Nanobody design against a Chloroflexota STAS domain-containing protein

Target, a STAS domain-containing protein from Chloroflexota: MTPLHEEHVALPETILGGRDATTREELLSRFRAMPANSLLVLDLETVQFMDYSWADEIIASLLKASRKAKAPRFVVVRQPSISVSESIEAAVSLHGLTCVKVDSEGKASVLGNLSPSLRQTYDMAVARGQISAQDLPDALSPSTKSNRLKELERRGLLYRVGEEVIDGGGRRFIYEPVR

Starting nanobody (both chains numbered sequentially): QVQLQESGGGLVAAGGSLRLSCAASGNVDDILATGWYRQAPGKERELVASIRANDFTIYADSVKGRFTISRDNAKNTVYLAMASLKPEDTAVYYCAASVIDLDIDFIEDGKGFQYWGQGTQVTVSS

Here is the predicted structure of the unmutated complex.
């Protein structure tokens, strides 16, 4: 399967206040112009400081645009510091949004409010590389399994990479984690 | 600062159809979820259908296959097309909107919506 098409954006080392409407509008415009199944990667390795107001204006705005997009488009942040991660967590939590973080070792995790069962399912997808309802515990009903995967897809944490036909004529979708 | 206005309710015979509209105004770009709820006399308000920002839909079991929720972004309006109406569908129907990204559990419980319309009466006669 072909990975998501990545577009990388670097941010300034120091990001102060929410006065840079030009940067916000440029990033949103660029994001909205990306083709389906694209990933906007915010490279935060060199960002030493980002306040909450800036995280709210930029990160949360991009995630809201991702939720409203007609075609699937995703956002991740790479290598945020602990303090930048906390700013992003606070901003996205206020809106009920979630954001994928990829650390310096390439490990993906989720910032924001996500139920324990959904977080565990995302982490399983990261560990396995792919996930389907077949991978979820047998004790769960088929609809519960499907609904968990669909909710993670809706949140922009999984994306659909294929499907398979199962006995009885139904379909099972195959997902990969947004990372 | 979102305002919601329902329309399209009325009296209809069993088996008939109606289409409800929920027009949004104000800070409409902030809306991440819209839902229809209903309340019959003496009963608690219950979910009918909801639609989230990227067209993810949820339906109550009692209306699946008969009702369809849809959205027209150009008009900032969410619709509920109701077909094969039954006397049990008689209720006041409320439109609700959220500026918070609600997960499925909050939508099913009816919690988390910040903005509500005044309601529109649907009466299905036998």
């Amino acid at each position: 399967m072909t990975p998501l098409h990545e577009e990388h954006v670097a941010l300034p080392e120091t990001i102060l206040g929410g006065r840079d409407a030009t940067t916000r509008e440029e990033l949103l415009s660029r994001f909205r112009a990306m083709p389906a199944n694209s990933l906007l990667v915010l490279d935060l390795e060199t960002v030493q400081f980002m306040d909450y107001s800036w995280a709210d204006e930029i990160i949360a705005s991009l995630l809201k645009a991702s939720r409203k997009a007609k075609a699937p488009r995703f956002v991740v942040v790479r290598q945020p510091s602990i303090s930048v991660s906390e700013s992003i967590e606070a901003a996205v939590s206020l809106h009920g949004l979630t954001c994928v973080k990829v650390d310096s070792e390439g490990k993906a995790s989720v910032l924001g409010n996500l139920s324990p069962s959904l977080r565990q399912t995302y982490d399983m997808a990261v560990a396995r590389g792919q996930i389907s309802a077949q991978d979820l515990p047998d004790a769960l009903s088929p609809s519960t399994k499907s609904n968990r995967l669909k909710e993670l897809e809706r949140r922009g944490l999984l994306y659909r990479v294929g499907e398979e036909v199962i006995d009885g004529g139904g379909r099972r979708f195959i997902y990969e984690p947004v990372r | 600062q979102v305002q919601l206005q329902e329309s399209g309710g009325g009296l209809v015979a069993a088996g008939g159809s109606l289409r409800l509209s929920c027009a949004a105004s104000g800070n409409v770009d902030d809306i991440l979820a819209t839902g229809w709820y209903r309340q019959a006399p003496g009963k608690e308000r219950e979910l009918v259908a909801s639609i989230r920002a990227n067209d993810f839909t949820i339906y109550a079991d009692s209306v699946k296959g008969r009702f369809t929720i849809s959205r027209d972004n150009a008009k900032n309006t969410v619709y509920l097309a109701m077909a094969s109406l039954k006397p049990e569908d008689t209720a006041v129907y409320y439109c609700a909107a959220s500026v918070i990204d609600l997960d499925i559990d909050f939508i099913e419980d009816g919690k988390g919506f910040q903005y509500w319309g005044q309601g529109t009466q649907v009466t299905v006669s036998s």

All structures and effects on binding described here came from computer prediction, not from laboratory measurement.

In this binder, mutating Asp103 to His in CDR3 did not appreciably alter predicted binding. Asp103 had only grazed the target's Glu151, Arg154 and Arg155, whereas histidine packed against Arg155 and hydrogen-bonded to it. The closer contact brought no clear gain, so the starting design remained the incumbent, the best design so far.

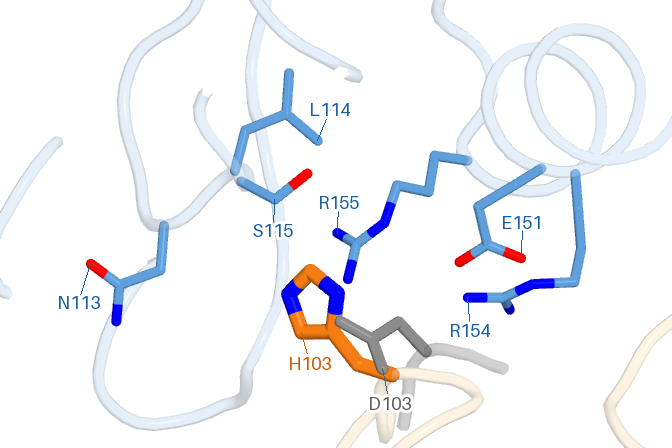
Asp103 to His near target Glu151, Arg154 and Arg155, with the old side chain in gray, the new one in orange and target residues in blue. In every panel, a dashed line is a polar contact in that particular model; the text goes by what most predictions agree on, which may be fewer bonds.

With Ala53 changed to Val in CDR2, the binder was predicted to bind less readily. Alanine had rested against the target's Arg67 and Lys68, and with valine the complex could not be modelled confidently. The spot may be too tight for a branched side chain. Ala53 was kept.

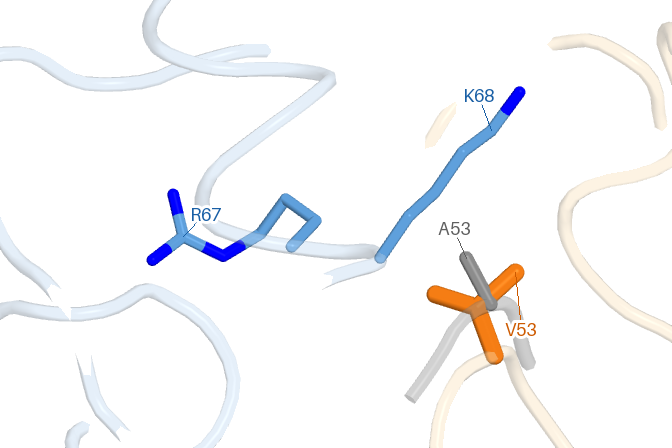
Ala53 to Val beside target Arg67 and Lys68.

The variant combining Asp103 to Glu and Asp109 to Ala, both in CDR3, was predicted to bind better and became the incumbent. The longer glutamate brushed the target's Leu114, Ser115 and Leu118 as well as Glu151 and Arg155, while neither residue at 109 made lasting contact. These faint contacts did not explain the gain or show which mutation supplied it.

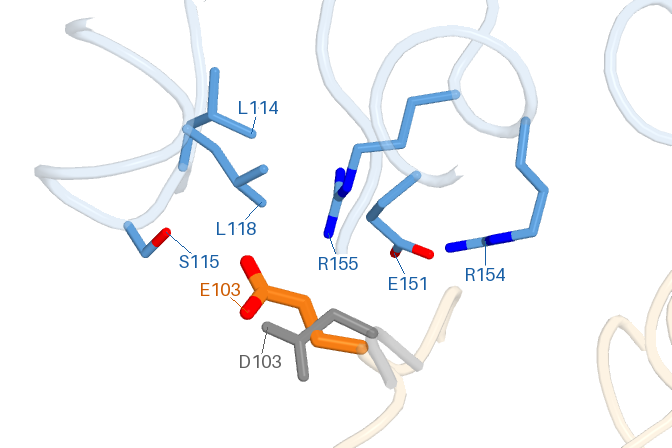
Asp103 to Glu near target Leu114, Ser115, Leu118, Glu151, Arg154 and Arg155.

For the CDR3 variant Asp101 to Gly, the predicted interaction suffered badly. Asp101 had formed salt bridges with the target's Arg67 and Arg154, packed against Gly96 and Leu97, and made a backbone-to-backbone hydrogen bond with His95. Glycine gave no reliable model of the complex, probably because it removed that charge pairing and loosened the loop. It was dropped.

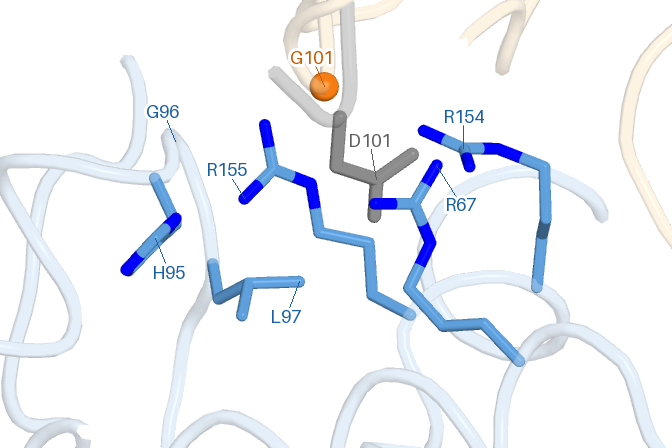
Asp101 to Gly among target Arg67, His95, Gly96, Leu97 and Arg154.

Under Asp101 to Tyr, predicted affinity moved downward, and the incumbent stood. Tyrosine preserved the backbone bond to the target's His95 and lay against Arg67 and Arg155, but both salt bridges were gone. The binder's Glu103 also came close to the like-charged target Glu151. Aromatic packing apparently could not replace a negative charge among these arginines.

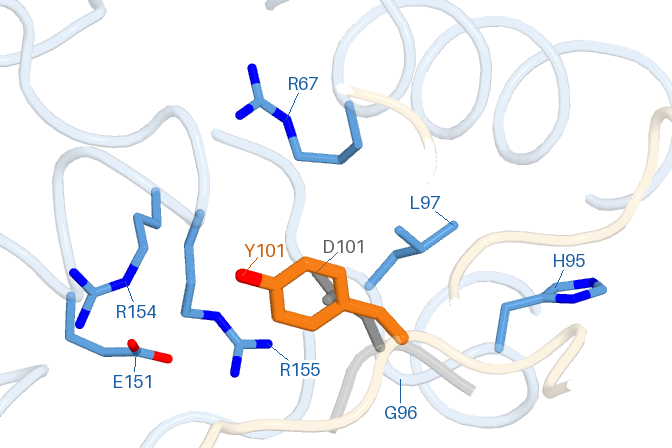
Asp101 to Tyr among target Arg67, His95, Arg154 and Arg155.

In this binder, Arg52 to Tyr in CDR2 greatly boosted predicted binding, giving a new incumbent. Arg52 had formed a salt bridge with the target's Glu151, but had also pressed its positive charge against Arg154. Tyrosine kept the packing on Arg154 without the repulsion, which probably outweighed the lost bridge. Elsewhere, the binder's Asn54 gained packing on target Lys68 and Ile104 a backbone hydrogen bond to Glu151, while Asp101 traded its Arg67 salt bridge for packing.

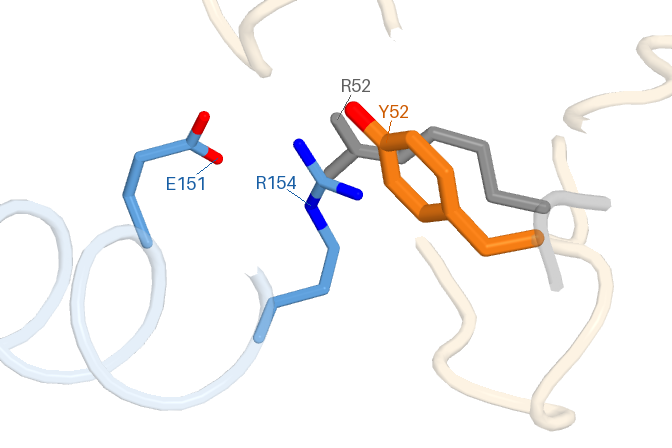
Arg52 to Tyr beside target Glu151 and Arg154.

Carrying Leu32 to Gln in CDR1 and Ile104 to Leu in CDR3, the binder was predicted to bind much less readily. Position 32 touched the target only lightly either way, near Lys68. Ile104 had packed on the target's Glu151 and made a backbone hydrogen bond to it, whereas leucine lost both and lay against Asn147. That loss may have mattered, but the mutations were not tested separately. Neither was kept.

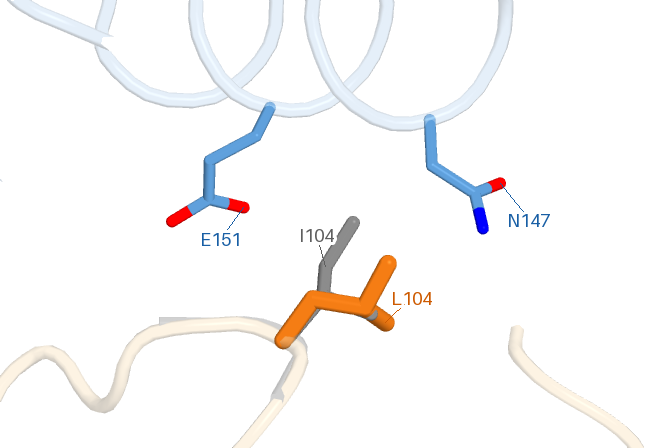
Ile104 to Leu near target Asn147 and Glu151.

The variant with Ile100 to Thr and Asp101 to Lys, both in CDR3, was predicted to bind far worse and was discarded. Ile100 had packed on the target's His95 and Asp101 had paired with Arg154, but the variant could not be placed with confidence. A lysine among arginines was a likely liability, although the smaller, more polar threonine may also have contributed.

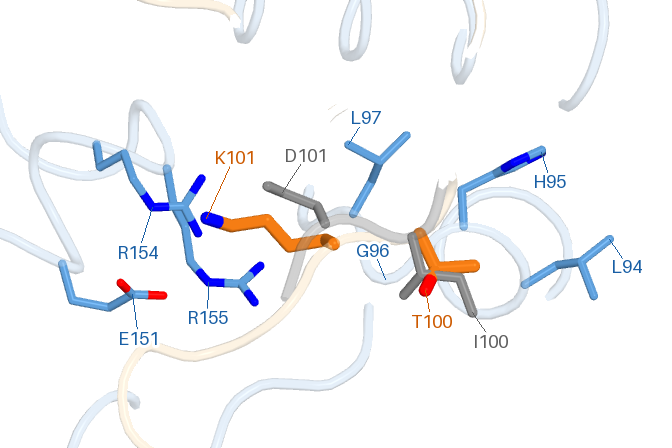
Asp101 to Lys and Ile100 to Thr, overlaid on the earlier design's pose, near target His95, Leu97, Arg154 and Arg155.

For Ile104 to Arg, the predicted interaction benefited, and this variant took over as incumbent. Arginine retained the backbone hydrogen bond to the target's Glu151 and packed on Asn147, without forming a salt bridge itself. Its neighbor Glu103 gained a hydrogen bond to target Ser115, plus packing and a salt bridge with Arg155. The benefit may therefore have come partly from a better-seated loop.

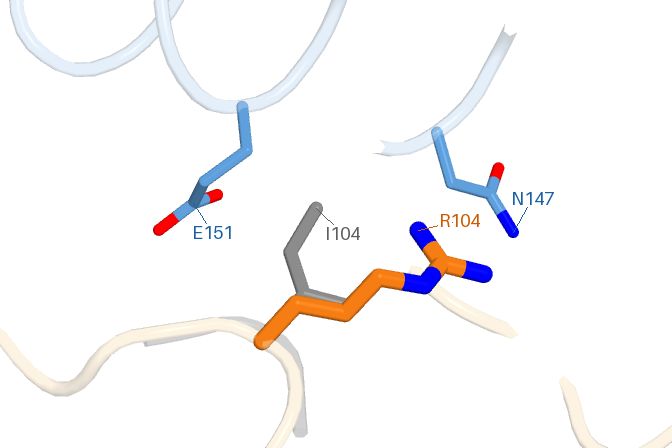
Ile104 to Arg near target Asn147 and Glu151.

Under Ala109 to Asp, which restored the starting residue, predicted affinity hardly moved, and Ala109 stayed. Neither side chain held a contact with the target, although the binder's Glu103 lost its hold on target Arg155 and Asp101 gained a backbone hydrogen bond to that arginine. The result suggested that Glu103 had supplied the earlier paired gain, though the background had since changed.

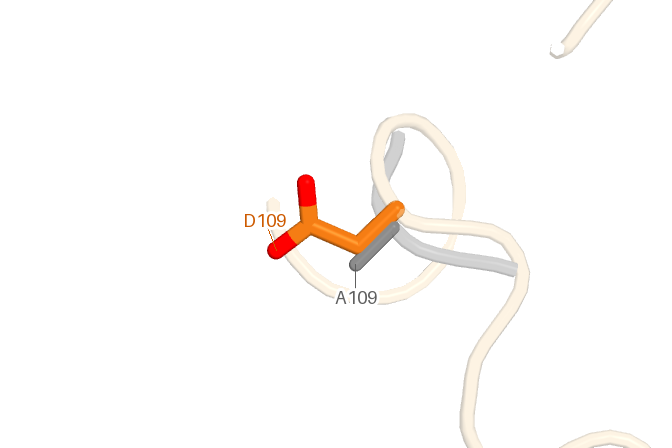
Ala109 to Asp, with no target residue near enough to draw.

In this binder, Asn54 to Ser in CDR2 together with Arg104 to Ser sharply reduced predicted binding. Ser54 exchanged packing on the target's Lys68 for a backbone-to-backbone hydrogen bond with Arg67. Ser104 lost the Asn147 packing and the Glu151 hydrogen bond. Shortening both side chains seemingly weakened two separate patches, in unknown proportions, and the incumbent was retained.

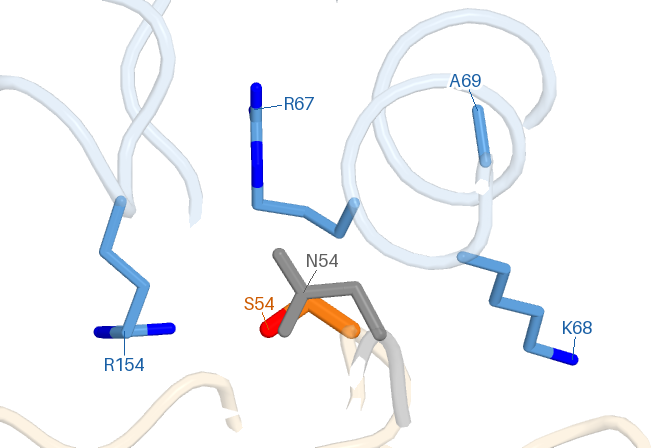
Asn54 to Ser near target Arg67, Lys68 and Ala69.

With Asn54 changed to Glu alone, the binder was predicted to bind far less readily, so Asn54 stayed. Glutamate packed on the target's Lys70 instead of Lys68. The binder's Leu32 and Ala53 also lost Lys68, and Asp55 lost its salt bridge to Lys70. New bridges from Asp30 to target Lys64 and from Asp101 to Arg67 did not compensate. An acid might seem suited to these lysines, but this one appeared to disturb the existing fit.

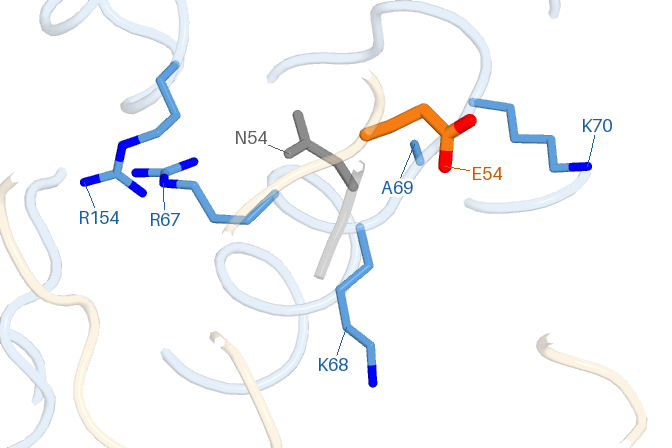
Asn54 to Glu near target Arg67, Lys68 and Lys70.

The Tyr52 to Leu variant was predicted to bind worse and was set aside. Leucine still packed on the target's Arg154, but the binder's Leu32 lost contact with Lys68, and Glu103 with Arg155. Being uncharged was apparently only part of tyrosine's advantage, since a flat aromatic ring can also lie favorably against an arginine.

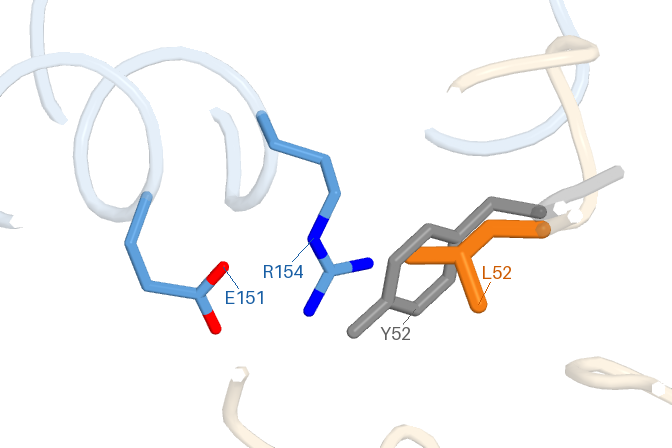
Tyr52 to Leu beside target Glu151 and Arg154.

For the variant pairing Asp55 to Trp in CDR2 with Asp101 to Trp, the predicted interaction suffered heavily, leaving the incumbent in place. Trp55 merely packed on the target's Lys70, where aspartate had made a salt bridge. Trp101 touched Arg67, Gly96, Leu97, Arg154 and Arg155 and kept the His95 backbone bond, but lost the bridge to Arg154. The binder's Leu102 also lost its backbone hydrogen bond to Arg154. Broader packing seemingly could not offset these losses, though neither mutation was isolated.

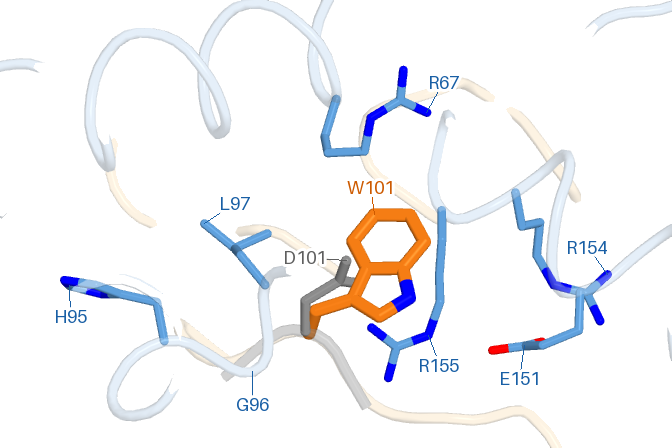
Asp101 to Trp among target Arg67, His95, Leu97, Arg154 and Arg155.

Under Asp101 to Asn, predicted affinity moved steeply downward, and the mutation was rejected. Asparagine is nearly the same shape as aspartate but lacks the charge that had paired with the target's Arg154, and no trustworthy complex emerged. This was the clearest indication that the charge itself mattered at position 101.

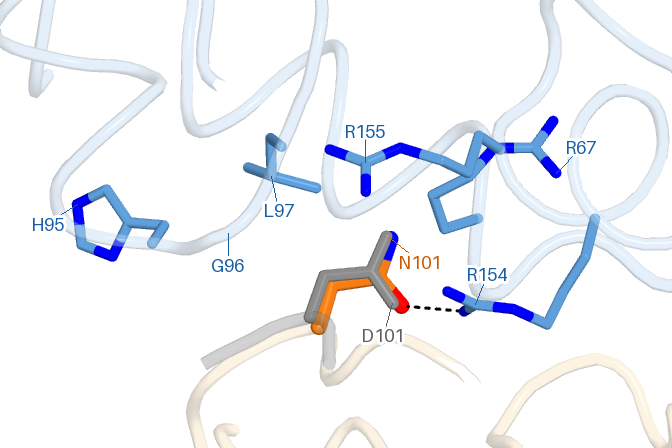
Asp101 to Asn among target Arg67, His95, Leu97, Arg154 and Arg155.

The best design overall carried Arg52 to Tyr, Asp103 to Glu, Ile104 to Arg and Asp109 to Ala. Its interface was modelled with confidence, and it was predicted to bind far better than the starting nanobody.

Final sequence: QVQLQESGGGLVAAGGSLRLSCAASGNVDDILATGWYRQAPGKERELVASIYANDFTIYADSVKGRFTISRDNAKNTVYLAMASLKPEDTAVYYCAASVIDLERDFIEAGKGFQYWGQGTQVTVSS

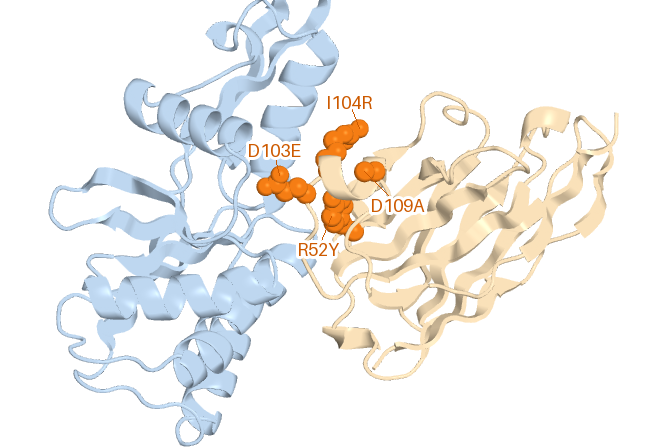
The final complex, with the target in pale blue, the binder in pale orange and side chains that differ from the start as orange spheres.

Against this largely positive target surface, the predictions favored Asp101 above all, paired with target Arg154 and held to His95 through its backbone. They also favored a neutral aromatic residue at binder position 52 against Arg154, an arginine at 104 reaching Asn147 and Glu151, and probably a glutamate at 103 near Ser115 and Arg155. Small Ala53 and neutral Asn54 suited target Lys68. Ile100 on His95 and Asp55 on Lys70 were never mutated alone and looked worth keeping, while position 109 mattered little. The predictions argued against removing the charge at 101, putting a positive side chain at 52, adding bulk at 53 or introducing an acid at 54.